Mutating a nanobody against a Cajanus cajan gag domain protein

The target was the retrotransposon gag domain-containing protein from Cajanus cajan.

Target sequence: MTLEKFDGTTDPEEHLDAFVTQISLYTDDEAIMCKVFPTSLRGPALNWFTRLPPGSVDSFTTLSSRFVIQFATSRPHQLTSIALINIRQEKKESLRTFMERFGKMTLSIRNLDPAVAMHHLTTALRGF

Starting nanobody, numbered sequentially along the chain: QVQLQESGGGLVQAGGSLRVSCAASGRGFSAMSVAWFRQAPGKEREFLAAMTFLGRTDYGDSVRGRFTISRDYAKNSVDLQLDGLRPEDTAVYYCAAVFGARIRRSPSEYDYWGQGTQVTVSS

Computed backbone of the complex, before any changes:
């Protein structure tokens, strides 16, 4: 299998989708999927896998669920509110188009306080 | 190879409910995402609902709030609860599956299909 190895810094659900899609060309046996899954890992993710208690994973669904839970904070579109500092309404950008860009950005930010979002919105609009 | 068989279709009056079931046999179902589609005569297959093997769900706009997808890993089945049925819901209902953990809305993205079960809603 030629799959980029997961180190815990990218989206675990995207990794699982890629892994399952590729391994399904070779097998439909979930025991084999479980045995092959660590070959798709490196660094902290491989270390996590090797620390799993023996017998603690009885299915590929269980392994997959634990994997996603363990690395859920590594999703690449999880931004912080500081990312809002640089977003500004452009010279020829309508308010509607800008609000769509701003809204999309805020949906990508984990644990965004609405008051913080409103503050950045008011500073990002072109004056008047 | 996985094999899918739908059941639970039938005749029901408008406003009624049915539960259609997709039974799976064979290996690999636990790593598959499953969707329900329907096809009325002369129309293309319409996406109704999907569930990934991790439990993420999505619904088509025409059925959101009326249909509910659920999965029983122990029985290797995926059910679609059809509530508030209308005559325009009359169609053959199909389940489909594919390996992967991502919601897929297009019929062409699914590799395994059942034979379908007829749902008829009388006015």
């Amino acid at each position: 299998m030629t799959l980029e190895k997961f180190d815990g810094t990218t989206d675990p659900e995207e990794h699982l989708d890629a892994f399952v899609t590729q391994i399904s060309l070779y097998t439909d046996d979930e025991a084999i999927m479980c045995k092959v899954f660590p070959t798709s890992l490196r660094g902290p993710a491989l270390n996590w896998f090797t620390r799993l208690p023996p017998g603690s994973v009885d299915s590929f669904t269980t392994l997959s669920s634990r994997f996603v839970i363990q690395f859920a904070t590594s999703r690449p579109h999880q931004l912080t509110s500081i990312a809002l500092i640089n977003i500004r309404q452009e010279k020829k950008e309508s308010l509607r188009t800008f609000m769509e860009r701003f809204g999309k950005m805020t949906l990508s930010i984990r644990n965004l306080d609405p008051a913080v979002a409103m503050h950045h919105l008011t500073t990002a609009l072109r004056g008047f | 190879q996985v094999q899918l068989q739908e059941s639970g279709g039938g005749l029901v009056q408008a406003g009624g409910s049915l539960r259609v079931s997709c039974a799976a046999s064979g290996r690999g179902f636990s790593a598959m995402s499953v969707a329900w589609f329907r096809q009325a005569p002369g129309k293309e297959r319409e996406f109704l609902a999907a569930m990934t093997f991790l439990g993420r769900t999505d619904y088509g706009d025409s059925v959101r709030g009326r249909f509910t997808i659920s999965r029983d890993y122990a029985k290797n089945s995926v059910d679609l609860q059809l509530d508030g049925l209308r005559p325009e819901d009359t169609a053959v209902y199909y389940c489909a599956a594919v390996f992967g953990a991502r919601i897929r809305r297009s019929p062409s993205e699914y590799d395994y299909w059942g034979q379908g079960t007829q749902v008829t809603v009388s006015s």

All structures, and every judgement of whether a mutation strengthened, weakened or preserved binding, were computed rather than measured.

The first candidate carried Ser30Asn in CDR1, where the serine hydrogen-bonded to target Glu30. With this mutation in place, the binder was predicted to bind about the same, and the starting design was kept. Asn30 preserved the bond and added a backbone hydrogen bond to target Thr61, suggesting that either small polar residue suited the site.

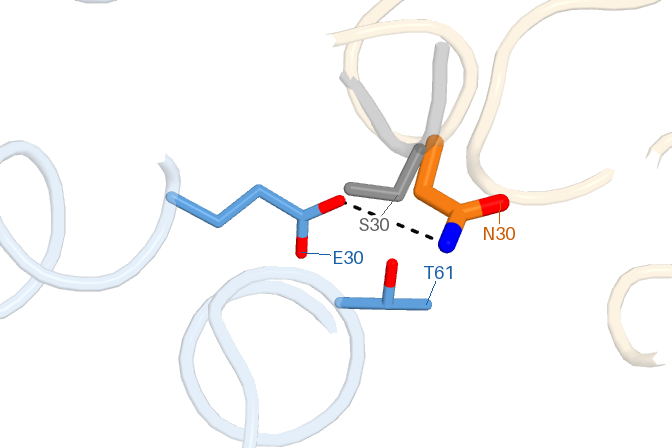
Ser30Asn is shown near target Glu30 and Thr61, with the old side chain gray, the new one orange and target residues blue. These views use one predicted model apiece and draw its polar contacts as dashes; the discussion ignores those that don't recur across predictions.

Phe99Trp enlarged a CDR3 ring that lay against target Val20, Ser24, Asp28 and Met33. It produced no real shift in predicted binding and was set aside. Tryptophan touched the same residues, so its extra surface apparently added little.

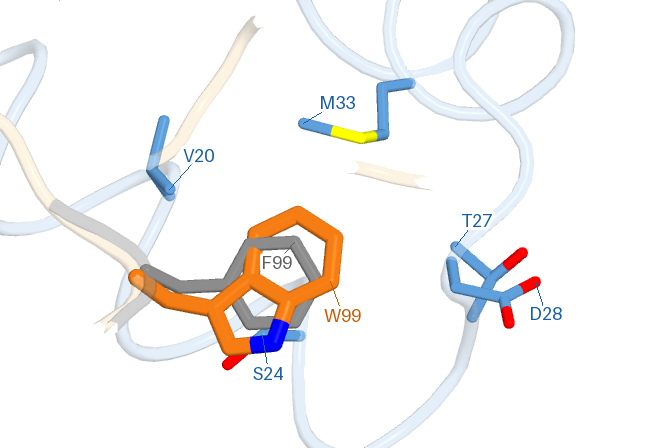
Phe99Trp is shown with target Val20, Ser24, Asp28 and Met33.

Arg27Asn/Phe53Trp changed a CDR1 arginine that rested on target Asp28 and formed a salt bridge with Asp29, and a CDR2 ring that touched target Val20 and Phe60. With this pair, the modelled binder held the target far less firmly, and the candidate was dropped. No reliable bound structure emerged. Lost charge pairing or crowding by tryptophan could have been responsible.

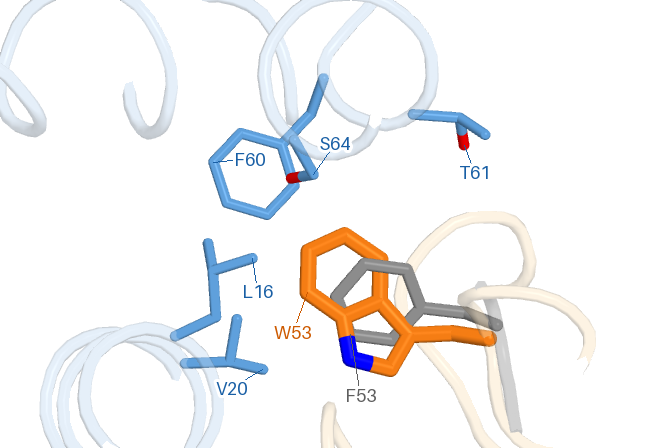
Phe53Trp is laid onto the earlier pose, near target Leu16, Val20 and Phe60.

Phe53Met/Asp111Glu replaced that same ring and lengthened a CDR3 residue with no lasting target contact. Predicted binding improved, making this the best design so far. Met53 touched target Phe60 and Glu111 stayed unengaged, while binder Ala101 and Arg102 settled against target Leu16 and Asp17, respectively. The loops may have seated better, but neither mutation could be credited alone.

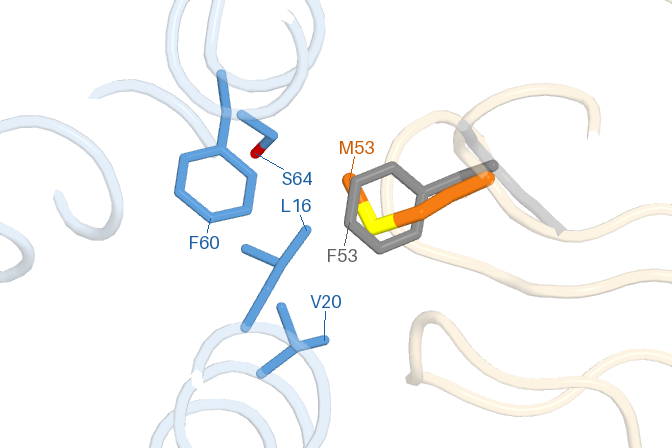
Phe53Met is shown near target Leu16, Val20 and Phe60, with the old binder laid onto the new pose.

Arg27Met/Gly28Ser altered neighbouring CDR1 residues. The arginine now formed a salt bridge with target Asp28, which the glycine only grazed. The binder ended up far worse in predicted binding, and the pair was discarded. It could not be placed on the target with confidence. Methionine lacks the charge, and serine may have restricted a backbone shape open to glycine.

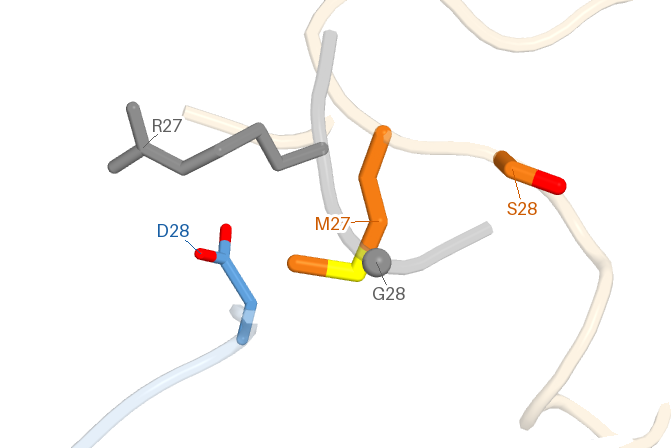
Arg27Met/Gly28Ser is shown beside target Asp28.

Ser30Asn/Ala31Val changed the serine bonded to target Glu30 and a CDR1 alanine touching target Met33. With both in place, the binder was predicted to bind better and became the best design so far. Asn30 only brushed target Glu30 and Thr61, whereas Val31 nestled among target Val20, Glu30, Met33 and Phe60. Because Ser30Asn alone had been neutral earlier, valine's fuller packing was the likelier cause.

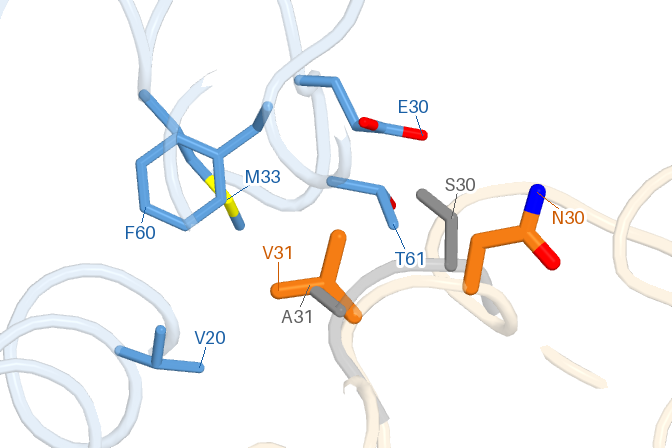
Ser30Asn/Ala31Val is shown with target Val20, Glu30, Met33, Phe60 and Thr61.

Met53Tyr put a ring where methionine touched target Phe60. It left computed binding essentially unchanged, so methionine stayed. Tyr53 met target Val20 and Thr61 and hydrogen-bonded to Ser64, but binder Leu54 lost its hold on target Leu16, Ser65 and Val68. The gains and losses may have cancelled.

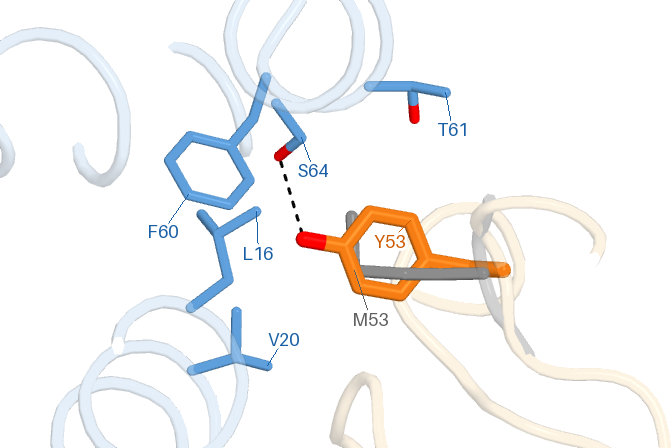
Met53Tyr is shown with target Val20, Phe60, Thr61 and Ser64.

Arg27Tyr/Asn30Ser removed an arginine then paired with target Asp28 and Asp29, and restored serine where asparagine skimmed target Glu30 and Thr61. This binder was predicted to hold the target far less firmly and was not kept. Its placement was uncertain. Since serine and asparagine had earlier been interchangeable, losing the arginine probably mattered most.

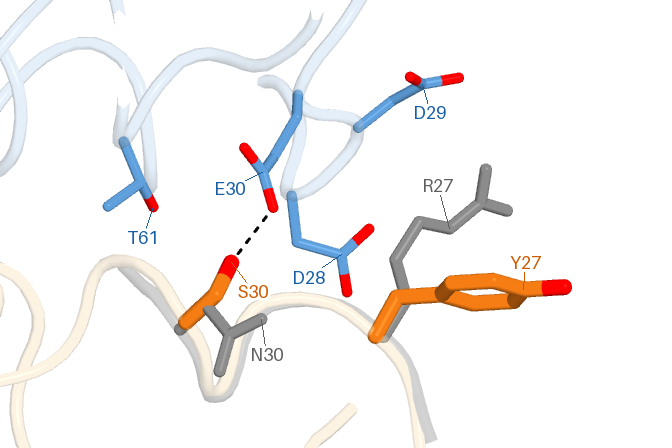
Arg27Tyr/Asn30Ser is shown with target Asp28, Asp29, Glu30 and Thr61.

Phe99Thr/Ala101Leu shrank the ring spanning target Val20, Ser24, Asp28 and Met33, and enlarged a CDR3 alanine touching target Leu16 and Asp17. Predicted binding deteriorated sharply, and both were rejected. Thr99 reached only Val20 and Ser24. Leu101 kept the alanine's contacts, including a backbone hydrogen bond to Asp17, and added Val20, while binder Val31 and Leu54 lost some packing. Threonine may have left a gap, or leucine may have shifted the fit.

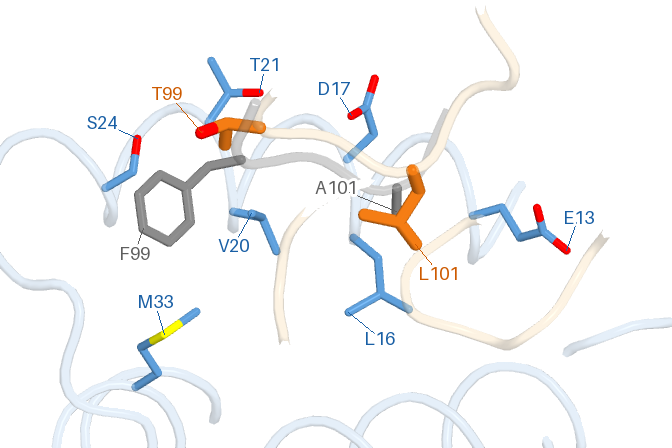
Phe99Thr/Ala101Leu is shown with target Leu16, Asp17, Val20, Ser24 and Met33.

Leu54Ala/Phe99Arg trimmed a CDR2 leucine lying on target Leu16, Ser64, Ser65 and Val68, and replaced the same CDR3 ring with a charged side chain. The candidate ended up binding far worse in the prediction and was dropped. Ala54 retained only Val68. Arg99 touched target Ser24 and formed a salt bridge with Asp28 but left Val20 and Met33. The new charge pair apparently could not repay the hydrophobic packing lost across both sites.

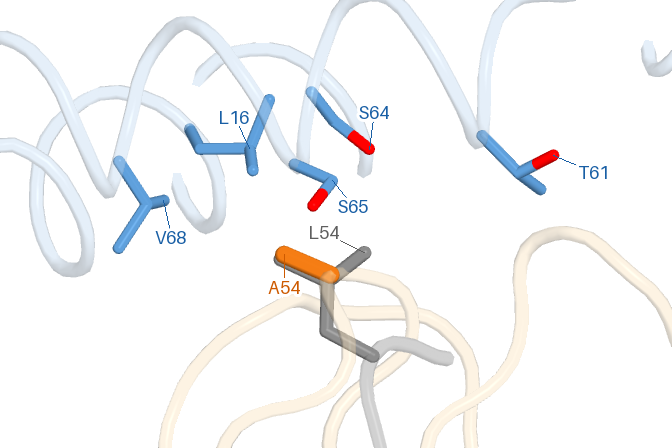
Leu54Ala is shown with target Leu16, Ser64, Ser65 and Val68.

Gly100Arg added a side chain where CDR3 made only faint contact with target Asp17, Val20 and Thr21. With it in place, the binder was expected to bind better and became the best design so far. Arg100 formed a salt bridge with Asp17 and lay against Thr21, hydrogen-bonding to it, while binder Arg102 gained a salt bridge with target Asp11. Arginine probably filled unused space with a charge complementary to this acidic surface.

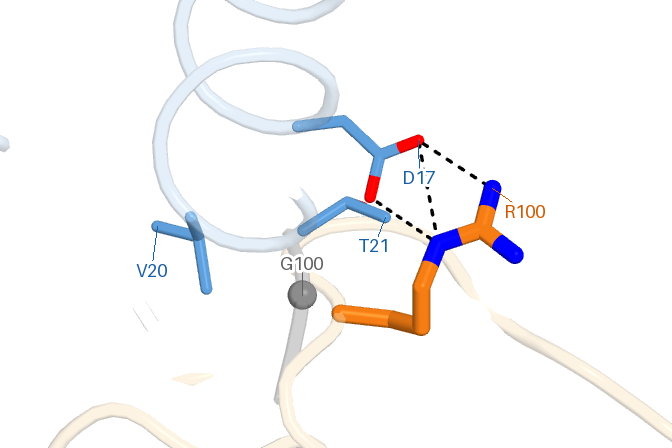
Gly100Arg is shown with target Asp17, Val20 and Thr21.

Leu54Gln/Arg104Asn exchanged the leucine on target Ser64, Ser65 and Val68 and a CDR3 arginine paired with target Asp17. The result was a decline in predicted binding, and neither was retained. Gln54 hydrogen-bonded to target Glu13 and touched Leu16 and Val68, but Asn104 found no stable partner and binder Arg102 lost its bridge to target Asp11. Weaker charge pairing may have contributed, though the two effects were not separated.

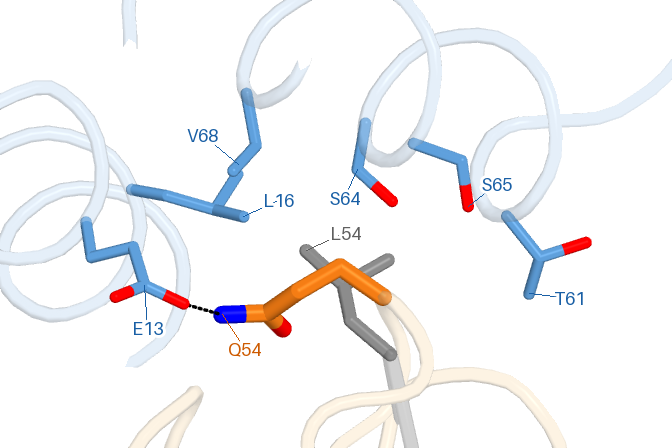
Leu54Gln is shown with target Glu13, Leu16, Ser64, Ser65 and Val68.

Arg100Thr/Arg102Asp replaced two CDR3 arginines, the first engaging target Asp17 and Thr21, the second target Asp11, Glu13 and Asp17. The modelled binder held the target far less firmly, and the candidate was discarded. No trustworthy complex was obtained, but removing two positive charges and placing a carboxylate near acidic residues plausibly traded attraction for repulsion.

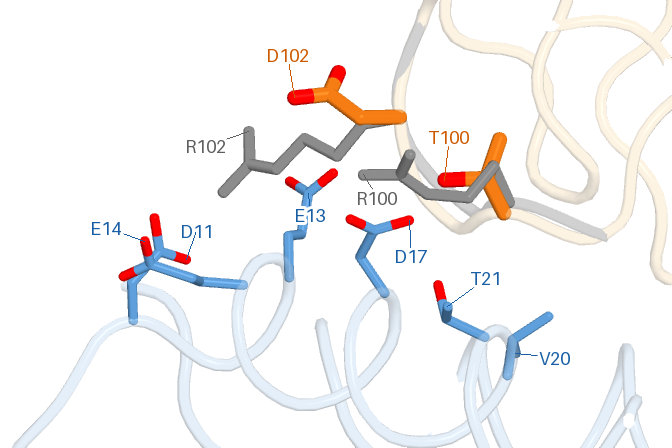
Arg100Thr/Arg102Asp is laid onto the earlier pose, near target Asp11, Glu13, Asp17 and Thr21.

Phe99Leu/Arg100Gly changed the ring on target Val20, Ser24 and Asp28 and removed the arginine at target Asp17 and Thr21. Computed binding deteriorated greatly, so the pair was rejected. The bound arrangement was left unresolved. Returning to glycine presumably surrendered the earlier gain, and leucine may have been a poor substitute for the broad ring.

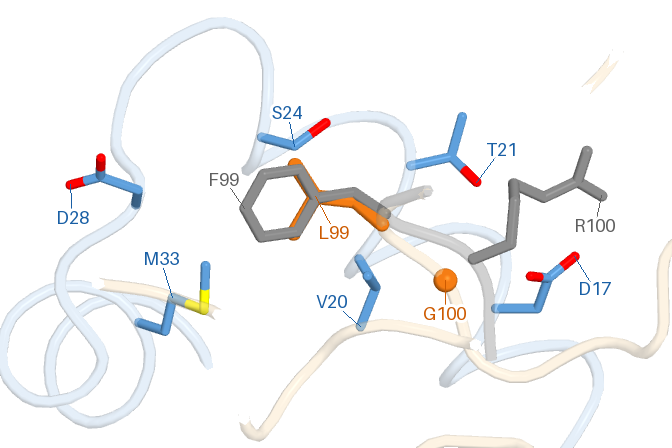
Phe99Leu/Arg100Gly is laid onto the earlier pose, near target Asp17, Val20, Thr21, Ser24 and Asp28.

Arg27Lys exchanged the arginine that lay against target Asp28 in a salt bridge. The binder ended up with about the same predicted binding, and arginine was kept. Lys27 still touched Asp28 and paired with target Asp29, while binder Gly28 gained a hydrogen bond between its backbone and that of Asp28. Positive charge seemed to matter more here than the particular side chain.

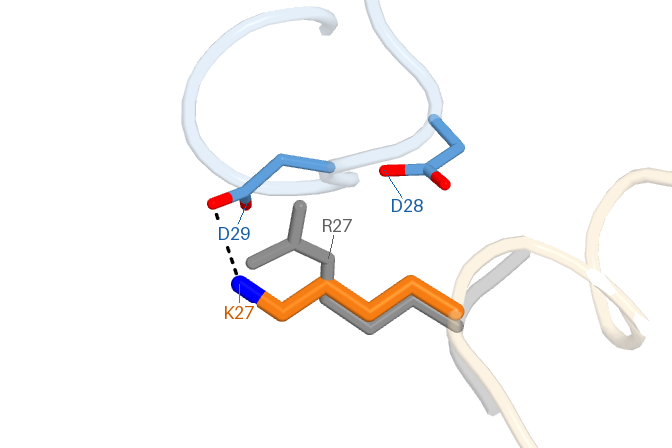
Arg27Lys is shown with target Asp28 and Asp29.

The best design overall carried Ser30Asn/Ala31Val/Phe53Met/Gly100Arg/Asp111Glu. It was predicted to bind far better than the start, with a confidently modelled interface.

Final sequence: QVQLQESGGGLVQAGGSLRVSCAASGRGFNVMSVAWFRQAPGKEREFLAAMTMLGRTDYGDSVRGRFTISRDYAKNSVDLQLDGLRPEDTAVYYCAAVFRARIRRSPSEYEYWGQGTQVTVSS

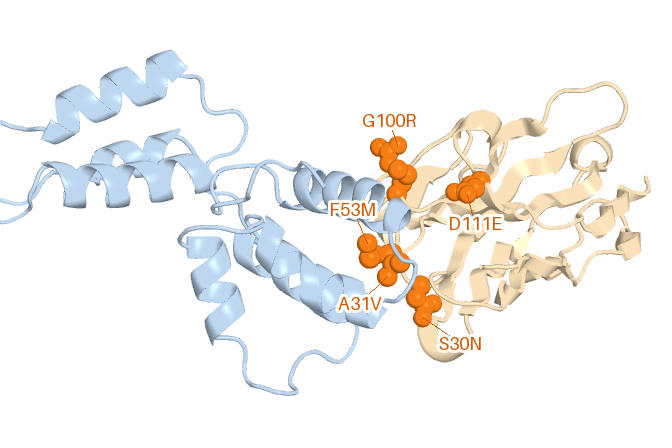
The final complex is shown with the target pale blue, the binder pale orange and the side chains that differ from the start as orange spheres.

The predictions favored positive charge facing the target's acidic residues: binder Arg100, Arg102 and Arg104 around target Asp11 and Asp17, and arginine or lysine at binder position 27 beside target Asp28 and Asp29. Binder Arg56 also paired with target Glu13 but was never varied. For packing, they favored valine at binder position 31 against target Met33 and Phe60, methionine or tyrosine at 53 and leucine at 54 along the target helix from Phe60 to Val68, and an aromatic ring at 99 over target Val20 and Ser24.

They disfavored candidates that neutralized binder position 27, stripped arginines from the CDR3 contact surface, replaced Leu54 with a small or polar residue, or gave up the ring at 99. Each of those changes came with a second mutation, so their individual costs remained inferences.